The target is an ArsR family transcriptional regulator.

Target sequence: MEEKNLEQESLIAVTQLFKALSDPTRLKILLQIAQGEIAVNDIALAIDAKQSTVSHQLRLLKQANLVKTRREGTTIFYTVDDTHVIEILNQTIAHVSHQ

Starting minibinder sequence: SDEIDELEDDVIDSIFKAAIAILALLTGNEEYRYFSPRYRGREYRFAIEMSREDEERFDRILAILGAEALRLVERIRRRRAQ

Here is the predicted structure of the unmutated complex.
């Protein structure tokens, strides 16, 4: 049935969303992107990480449909695609930090 | 929490891993990421001991993520029932 296959795909997407939150470096990257669109080298500088590490994590996030890209000349900018991940992360940090 | 017990094992595993990653971010203690979570008849095993404060933070993070995961899963199930 069409709906059963769609339900399985949706449940996989929920699992992938929380898997995306399962790495501290990836969380730092998401927090940078949450502030606005940003290029790989600027993320790497902001979180004090290698560009290769950041690029790898961004590829994973894009594959999970959590971020999207926009090209401007030779530069690729990343923005949030699925706002649920950022909303959950910000709410969790805010709740835990102020209690 | 009762809400997290209603989720599938794969979702629960991802939530536990996400909770420990958020804890590592908030505390600055990257060693927490070596935690290998287990649930439902399994024991948690940490590479290092958590402080009482960090255990309380972990529990709160876990509760929030569990509630959000359940809401997303229930939304999917509700759509299919309609």
């Amino acid at each position: 049935m069409e709906e059963k296959n769609l339900e399985q795909e949706s449940l996989i997407a929920v699992t992938q969303l929380f898997k995306a939150l399962s790495d501290p470096t990836r969380l730092k990257i998401l927090l940078q992107i949450a502030q606005g669109e940003i290029a790989v080298n600027d993320i790497a500088l902001a979180i004090d990480a290698k560009q290769s590490t950041v690029s790898h994590q961004l590829r994973l996030l894009k594959q999970a449909n959590l971020v999207k890209t926009r090209r401007e000349g030779t530069t690729i900018f990343y923005t949030v695609d699925d706002t649920h991940v950022i909303e959950i992360l910000n709410q969790t940090i805010a709740h835990v930090s102020h209690q | 929490s009762d809400e997290i017990d209603e989720l599938e094992d794969d979702v629960i595993d991802s939530i536990f891993k996400a909770a420990i990653a958020i804890l590592a971010l908030l505390t600055g203690n990257e060693e927490y990421r070596y935690f290998s979570p287990r649930y439902r008849g399994r024991e948690y095993r940490f590479a290092i001991e958590m402080s009482r404060e960090d255990e309380e933070r972990f529990d709160r993070i876990l509760a929030i993520l569990g509630a959000e995961a359940l809401r997303l899963v229930e939304r999917i199930r509700r759509r299919r029932a309609q």

Nothing here is measured in a lab: structures and binding outcomes alike are computational predictions.

## Step 1: Ala21 and Arg80

Binder Ala21 sits against target Ser22, Asp23 and Pro24, while binder Arg80 touches target Leu6. Is replacing both with Met worth prioritizing?

Result: No, predicted binding falls sharply. Met21 loses the Asp23 contact, and Met80 keeps Leu6. Position 21 may have little room for a long side chain, but the pair does not separate the effects.

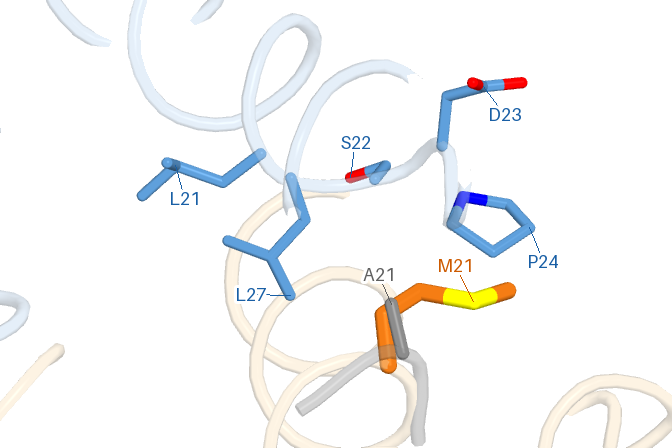
Ala21 to Met near target Ser22, Asp23 and Pro24, with the old side chain gray, the new one orange and target residues blue. Each close-up shows one of several predicted models, with close polar atoms joined by dashes; a bond that most other predictions lack is treated as absent in the text.

## Step 2: Ile76

Ile76, on the binder's third helix, touches target Ser10. Following Ile76 to Leu, how does the binder compare with the baseline, still the starting design?

Result: It is predicted to bind comparably, so Ile stays. Leu also touches Ser10, suggesting that either branching pattern fits.

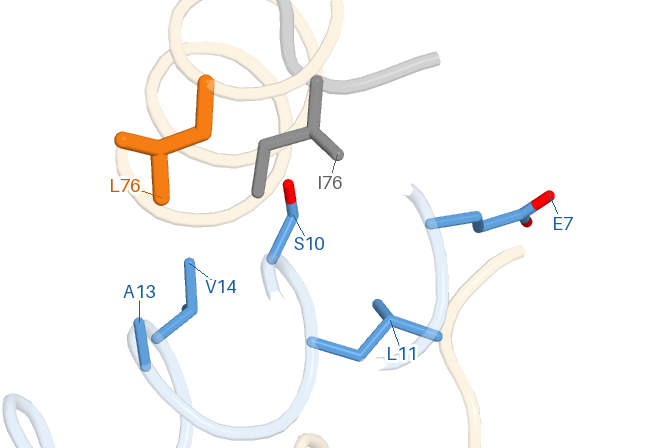
Ile76 to Leu near target Ser10, Leu11 and Val14.

## Step 3: Leu25

Leu25, on the binder's first helix, rests against target Leu27 and Lys28. Does Leu25 to Lys lose affinity?

Result: Yes, the predicted loss is large. The variant cannot be placed reliably on the target, so its contacts are unknown. A positive charge probably sits poorly between a hydrophobic leucine and another lysine.

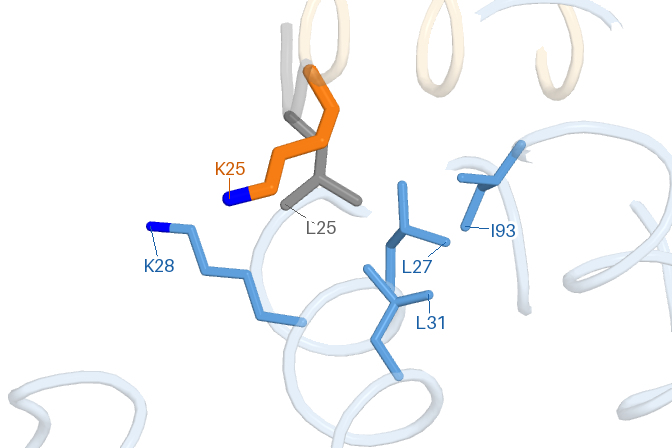
Leu25 to Lys near target Leu27, Lys28, Leu31 and Ile93.

## Step 4: Arg80

Near the binder's C-terminus, Arg80 touches target Leu6. What happens to binding with Arg80 to Ala?

Result: It is predicted to go up, and this becomes the baseline. Ala80 keeps the Leu6 contact. Elsewhere, binder Ile4 now meets target Glu7, and binder Leu7 meets target Gln8 and Leu11. Removing a long, charged side chain may let this end of the binder settle closer.

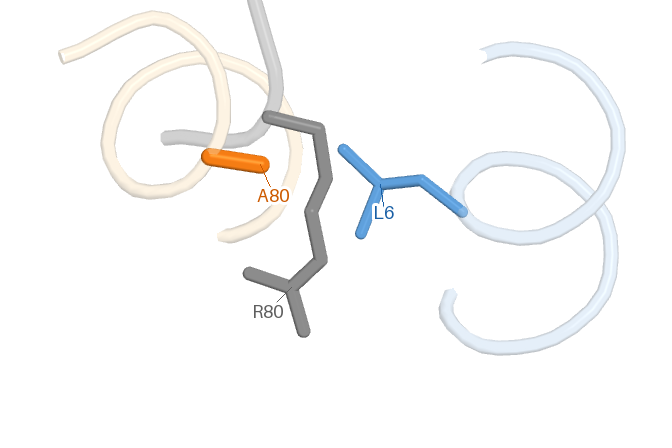
Arg80 to Ala beside target Leu6, with the old binder overlaid on the new pose.

## Step 5: Ser1

The binder's Ser1 only grazes target Lys4. Is binding enhanced by Ser1 to Tyr?

Result: No, predicted binding is diminished. Tyr1 finds no lasting partner, and the contacts just gained by binder Ile4 and Leu7 disappear. The bulky ring may unsettle this end of the interface.

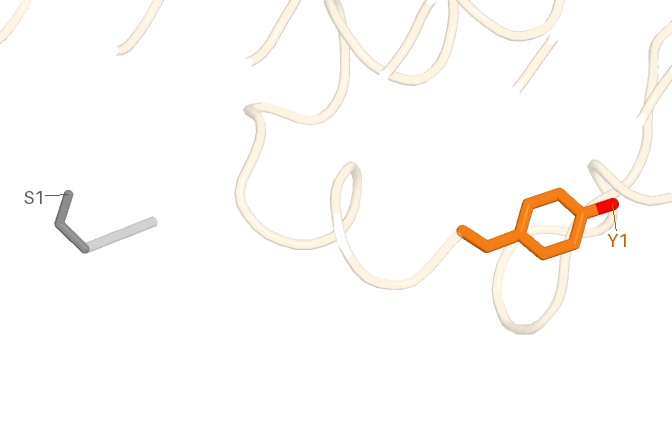
Ser1 to Tyr, with the old binder overlaid on the new pose.

## Step 6: Ile4

Binder Ile4 lies against target Glu7. Should Ile4 to Tyr be a priority to make?

Result: No, predicted binding falls. Tyr4 holds no consistent contact, and binder Leu7 loses target Gln8 and Leu11. New contacts farther along the helix, at binder Val11 and Ser14, apparently do not compensate. A compact aliphatic side chain seems to fit better than a ring.

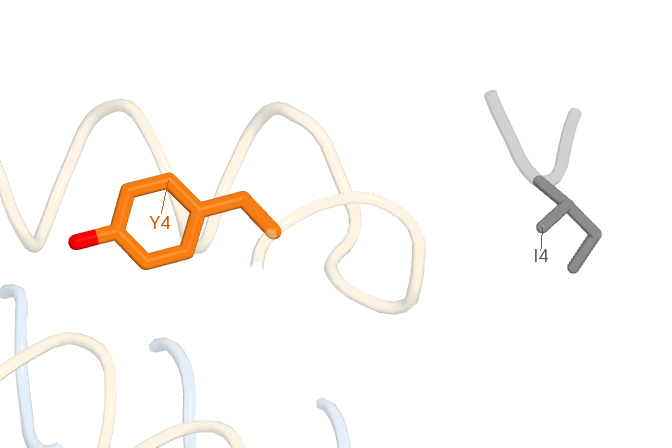
Ile4 to Tyr, with the old binder superimposed on the new pose.

## Step 7: Arg77

Binder Arg77 leans on target Glu7 and forms a salt bridge with it. Following Arg77 to His, how does binding compare with the baseline?

Result: It is predicted to be worse. His77 still touches Glu7, but the salt bridge goes, along with contacts from binder Ile4 and Leu7. Shorter and mostly uncharged, histidine is probably a poorer partner for glutamate.

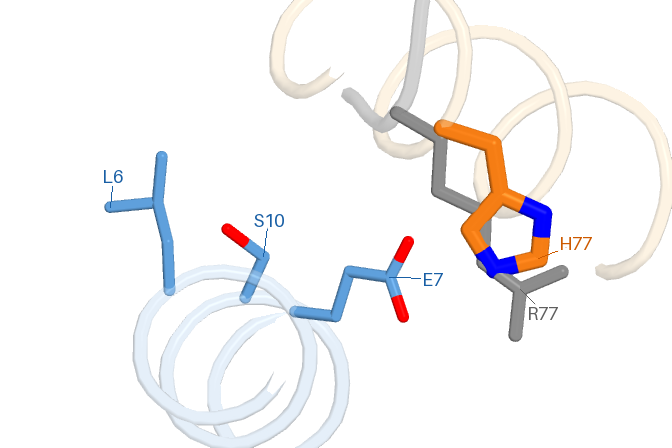
Arg77 to His near target Leu6, Glu7 and Ser10.

## Step 8: Phe35

Phe35 sits in a binder loop without lasting target contact. Does Phe35 to Glu cost affinity?

Result: No, predicted affinity is roughly preserved, and the baseline stands. Glu35 does not engage the target either, which may explain the tolerance, although binder Arg33 loses touch with target Pro24.

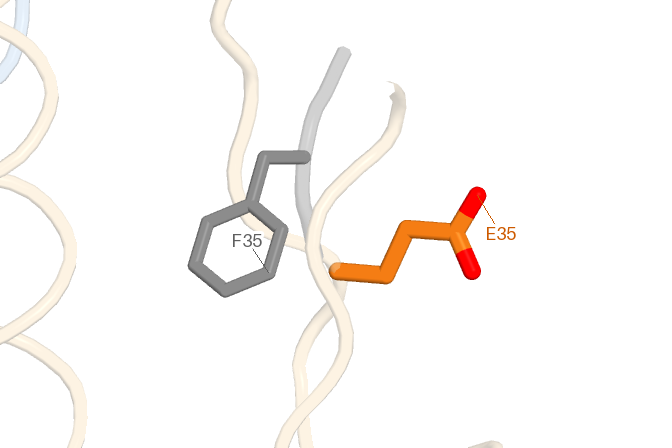
Phe35 to Glu, with the old binder overlaid on the new pose.

## Step 9: Val11 and Ile61

Binder Val11 touches target Leu11 and Val14 and makes a backbone hydrogen bond with Thr15. Binder Ile61 meets target Thr92 and Val96. What happens when Val11 to His accompanies Ile61 to Gln?

Result: Predicted binding drops steeply, and no trustworthy bound arrangement emerges. Both replacements put polar groups against largely hydrophobic surfaces, so either or both could be responsible.

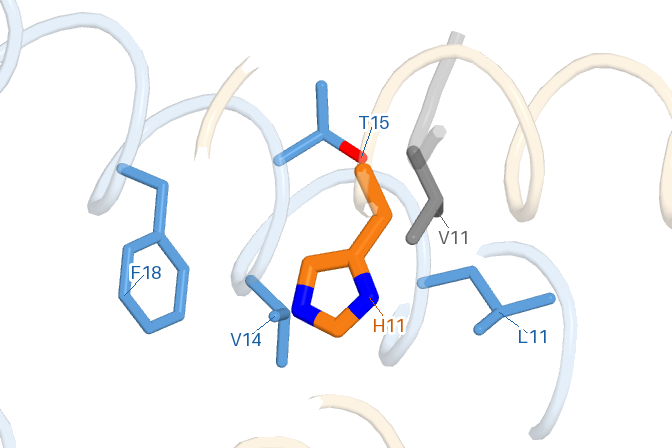
Val11 to His near target Leu11, Val14, Thr15 and Phe18.

## Step 10: Ser14

Binder Ser14 touches target Thr15 and Phe18. Does Ser14 to Tyr enhance binding?

Result: No, predicted binding is essentially unaltered, so Ser stays. Tyr14 keeps both partners, reaches target Lys19 and adds a backbone hydrogen bond with Ser22. However, binder Val11 loses its hydrogen bond to target Thr15, and binder Ala18 loses target Phe18. The gains and losses may cancel.

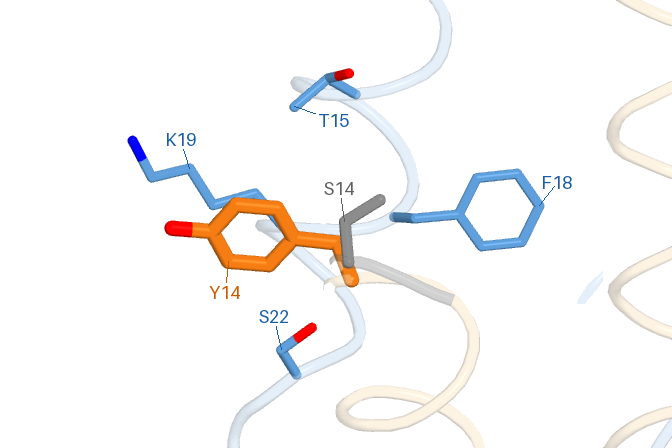
Ser14 to Tyr near target Thr15, Phe18, Lys19 and Ser22.

## Step 11: Glu68

Binder Glu68 rests against target Ile88. Does Glu68 to Ala deserve priority?

Result: No, predicted binding falls. Ala68 still touches Ile88, while distant binder Ile4 and Leu7 lose contacts and binder Val73 and Arg75 gain some. Glutamate's longer carbon chain may cover Ile88 better, but the contacts offer no clear explanation.

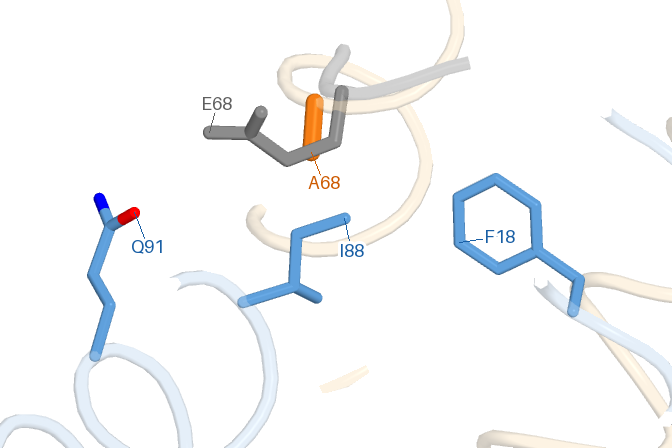
Glu68 to Ala near target Phe18, Ile88 and Gln91.

## Step 12: Ile61 and Glu68

Binder Ile61 covers target Thr92 and Val96, and binder Glu68 meets target Ile88. Following Ile61 to Ser and Glu68 to Val, how does the binder compare with the baseline?

Result: It is predicted to bind worse. Val68 retains Ile88, but Ser61 hardly reaches its partners, and binder Ile22 loses target Leu27. Lost hydrophobic bulk at 61 is a plausible cause, though step 11 suggests that removing Glu68 could also contribute.

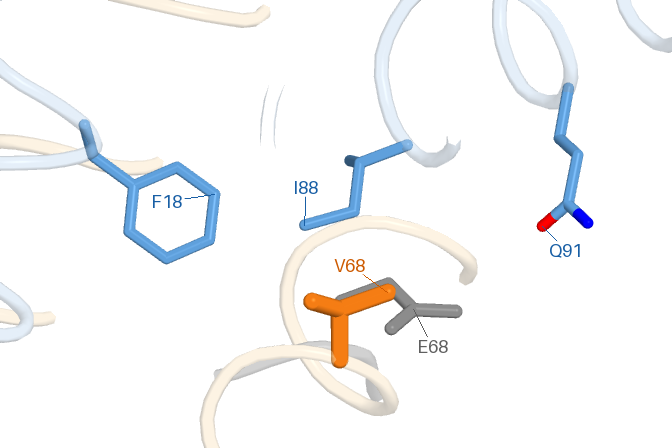
Glu68 to Val near target Phe18, Ile88 and Gln91.

## Step 13: Lys17 and Ile22

Binder Lys17 brushes target Ser22, while binder Ile22 nestles among target Leu27, Leu89 and Thr92. Does combining Lys17 to Glu with Ile22 to Thr lose affinity?

Result: Yes, predicted affinity is lost. Glu17 remains peripheral. Thr22 loses Leu89 and only skims Leu27 and Thr92, and binder Ile61 also loses Thr92. Smaller, polar threonine probably underfills this hydrophobic patch, although neither replacement is tested alone.

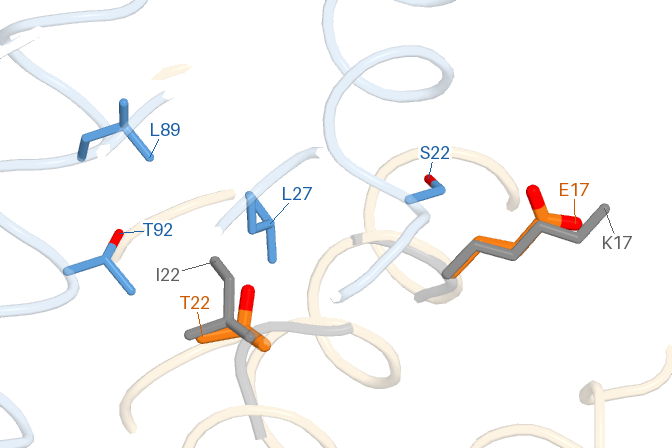
Ile22 to Thr and Lys17 to Glu near target Ser22, Leu27, Leu89 and Thr92.

## Step 14: Leu7

Binder Leu7 contacts target Gln8, Leu11 and Ile12. What happens to binding with Leu7 to Lys?

Result: It is expected to stay put, and Leu remains. Lys7 keeps Leu11 and Ile12 but loses Gln8, while binder Ile4 picks up target Lys4. Lysine's carbon chain may stand in for leucine here, leaving its charge in water.

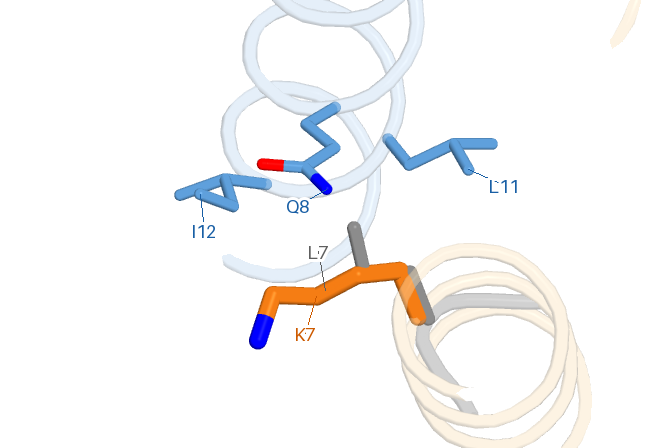
Leu7 to Lys near target Gln8, Leu11 and Ile12.

## Step 15: Ile64

Binder Ile64 sits against target Thr92 and His95. Is binding enhanced by Ile64 to Val?

Result: No, computed binding is essentially unchanged, so Ile stays. Val64 keeps both partners, suggesting that isoleucine's extra carbon adds little.

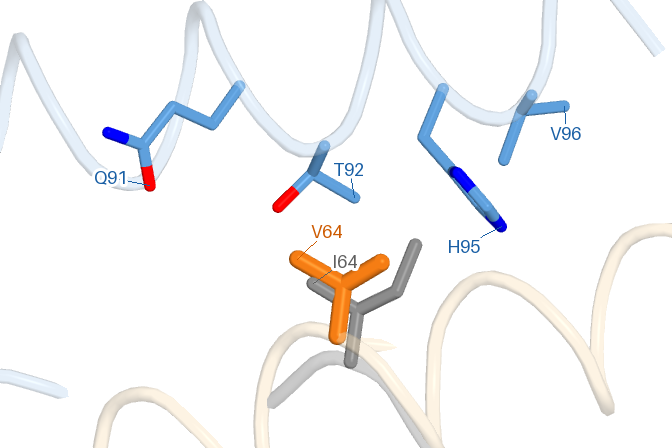
Ile64 to Val near target Gln91, Thr92, His95 and Val96.

## Step 16: Val11 and Ile76

Binder Val11 touches target Leu11 and Val14, with a backbone hydrogen bond to Thr15, and binder Ile76 meets target Ser10. Should Val11 to Leu plus Ile76 to Leu be prioritized?

Result: Yes, predicted binding rises, and both replacements join the baseline. Binder Leu11 lies against target Val14 and Thr15, without the hydrogen bond or the contact with target Leu11. Leu76 keeps Ser10.

Ile76 to Leu was neutral on the earlier baseline, which points to position 11, where a larger hydrophobic side chain may fit better. Yet binder Ser14, Ala18 and Leu72 also lose contacts, so contacts alone do not explain the gain.

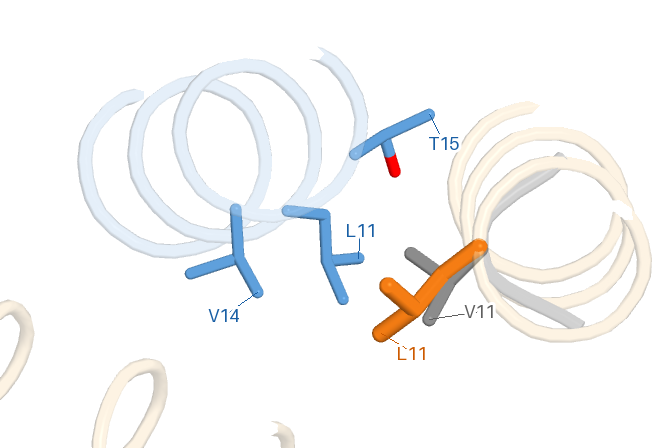
Val11 to Leu near target Leu11, Val14 and Thr15.

## Step 17: Arg60

Binder Arg60 touches target Val96. Following Arg60 to Glu, how does binding compare with the new baseline?

Result: It is predicted to be comparable, and Arg stays. Glu60 makes only glancing contact with target Val96 and Gln99. Tolerating a charge reversal suggests that this edge position contributes little.

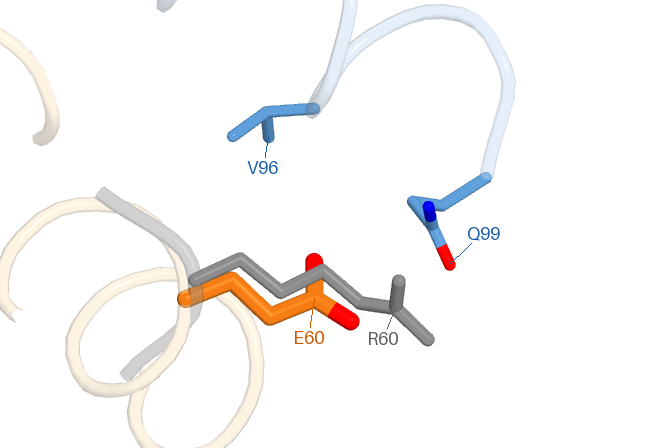
Arg60 to Glu near target Val96 and Gln99.

## What this target wants

The best design carries Val11 to Leu, Ile76 to Leu and Arg80 to Ala. It is predicted to bind far better than the start, with a confidently modelled interface.

Final sequence: SDEIDELEDDLIDSIFKAAIAILALLTGNEEYRYFSPRYRGREYRFAIEMSREDEERFDRILAILGAEALRLVERLRRRAAQ

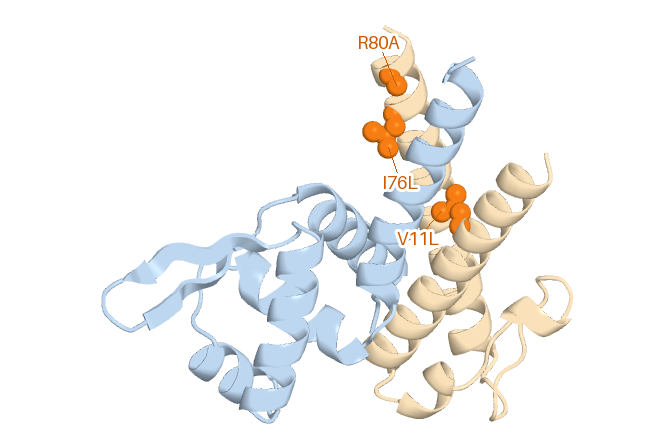
The final complex, with the target pale blue, the binder pale orange and side chains that differ from the start as orange spheres.

The predictions favor a largely hydrophobic face on the binder's first and third helices. Binder Ile15, Leu65 and Ala69 gather around target Phe18, though none is varied here. Binder Leu11 covers target Val14 and Thr15, binder Ile22 and Leu25 meet target Leu27, and binder Ile61 covers target Thr92 and Val96. Aliphatic side chains look best at 11, 22, 25 and 61: every variant with a polar or charged residue there has weaker predicted binding, although only Leu25 to Lys is tested alone.

Opposite the target's N-terminal helix, the predictions favor small Ala at binder position 80, Ile at 4 and Arg over His at 77. They also favor keeping Glu68 and, more tentatively, small Ala21. Binder positions 7, 14, 35, 60, 64 and 76 tolerate the single replacements tried, without clear gain. Beyond keeping polar groups out of the hydrophobic patches, the predictions favor avoiding bulky Tyr at binder positions 1 and 4, where it accompanies a loss of nearby contacts.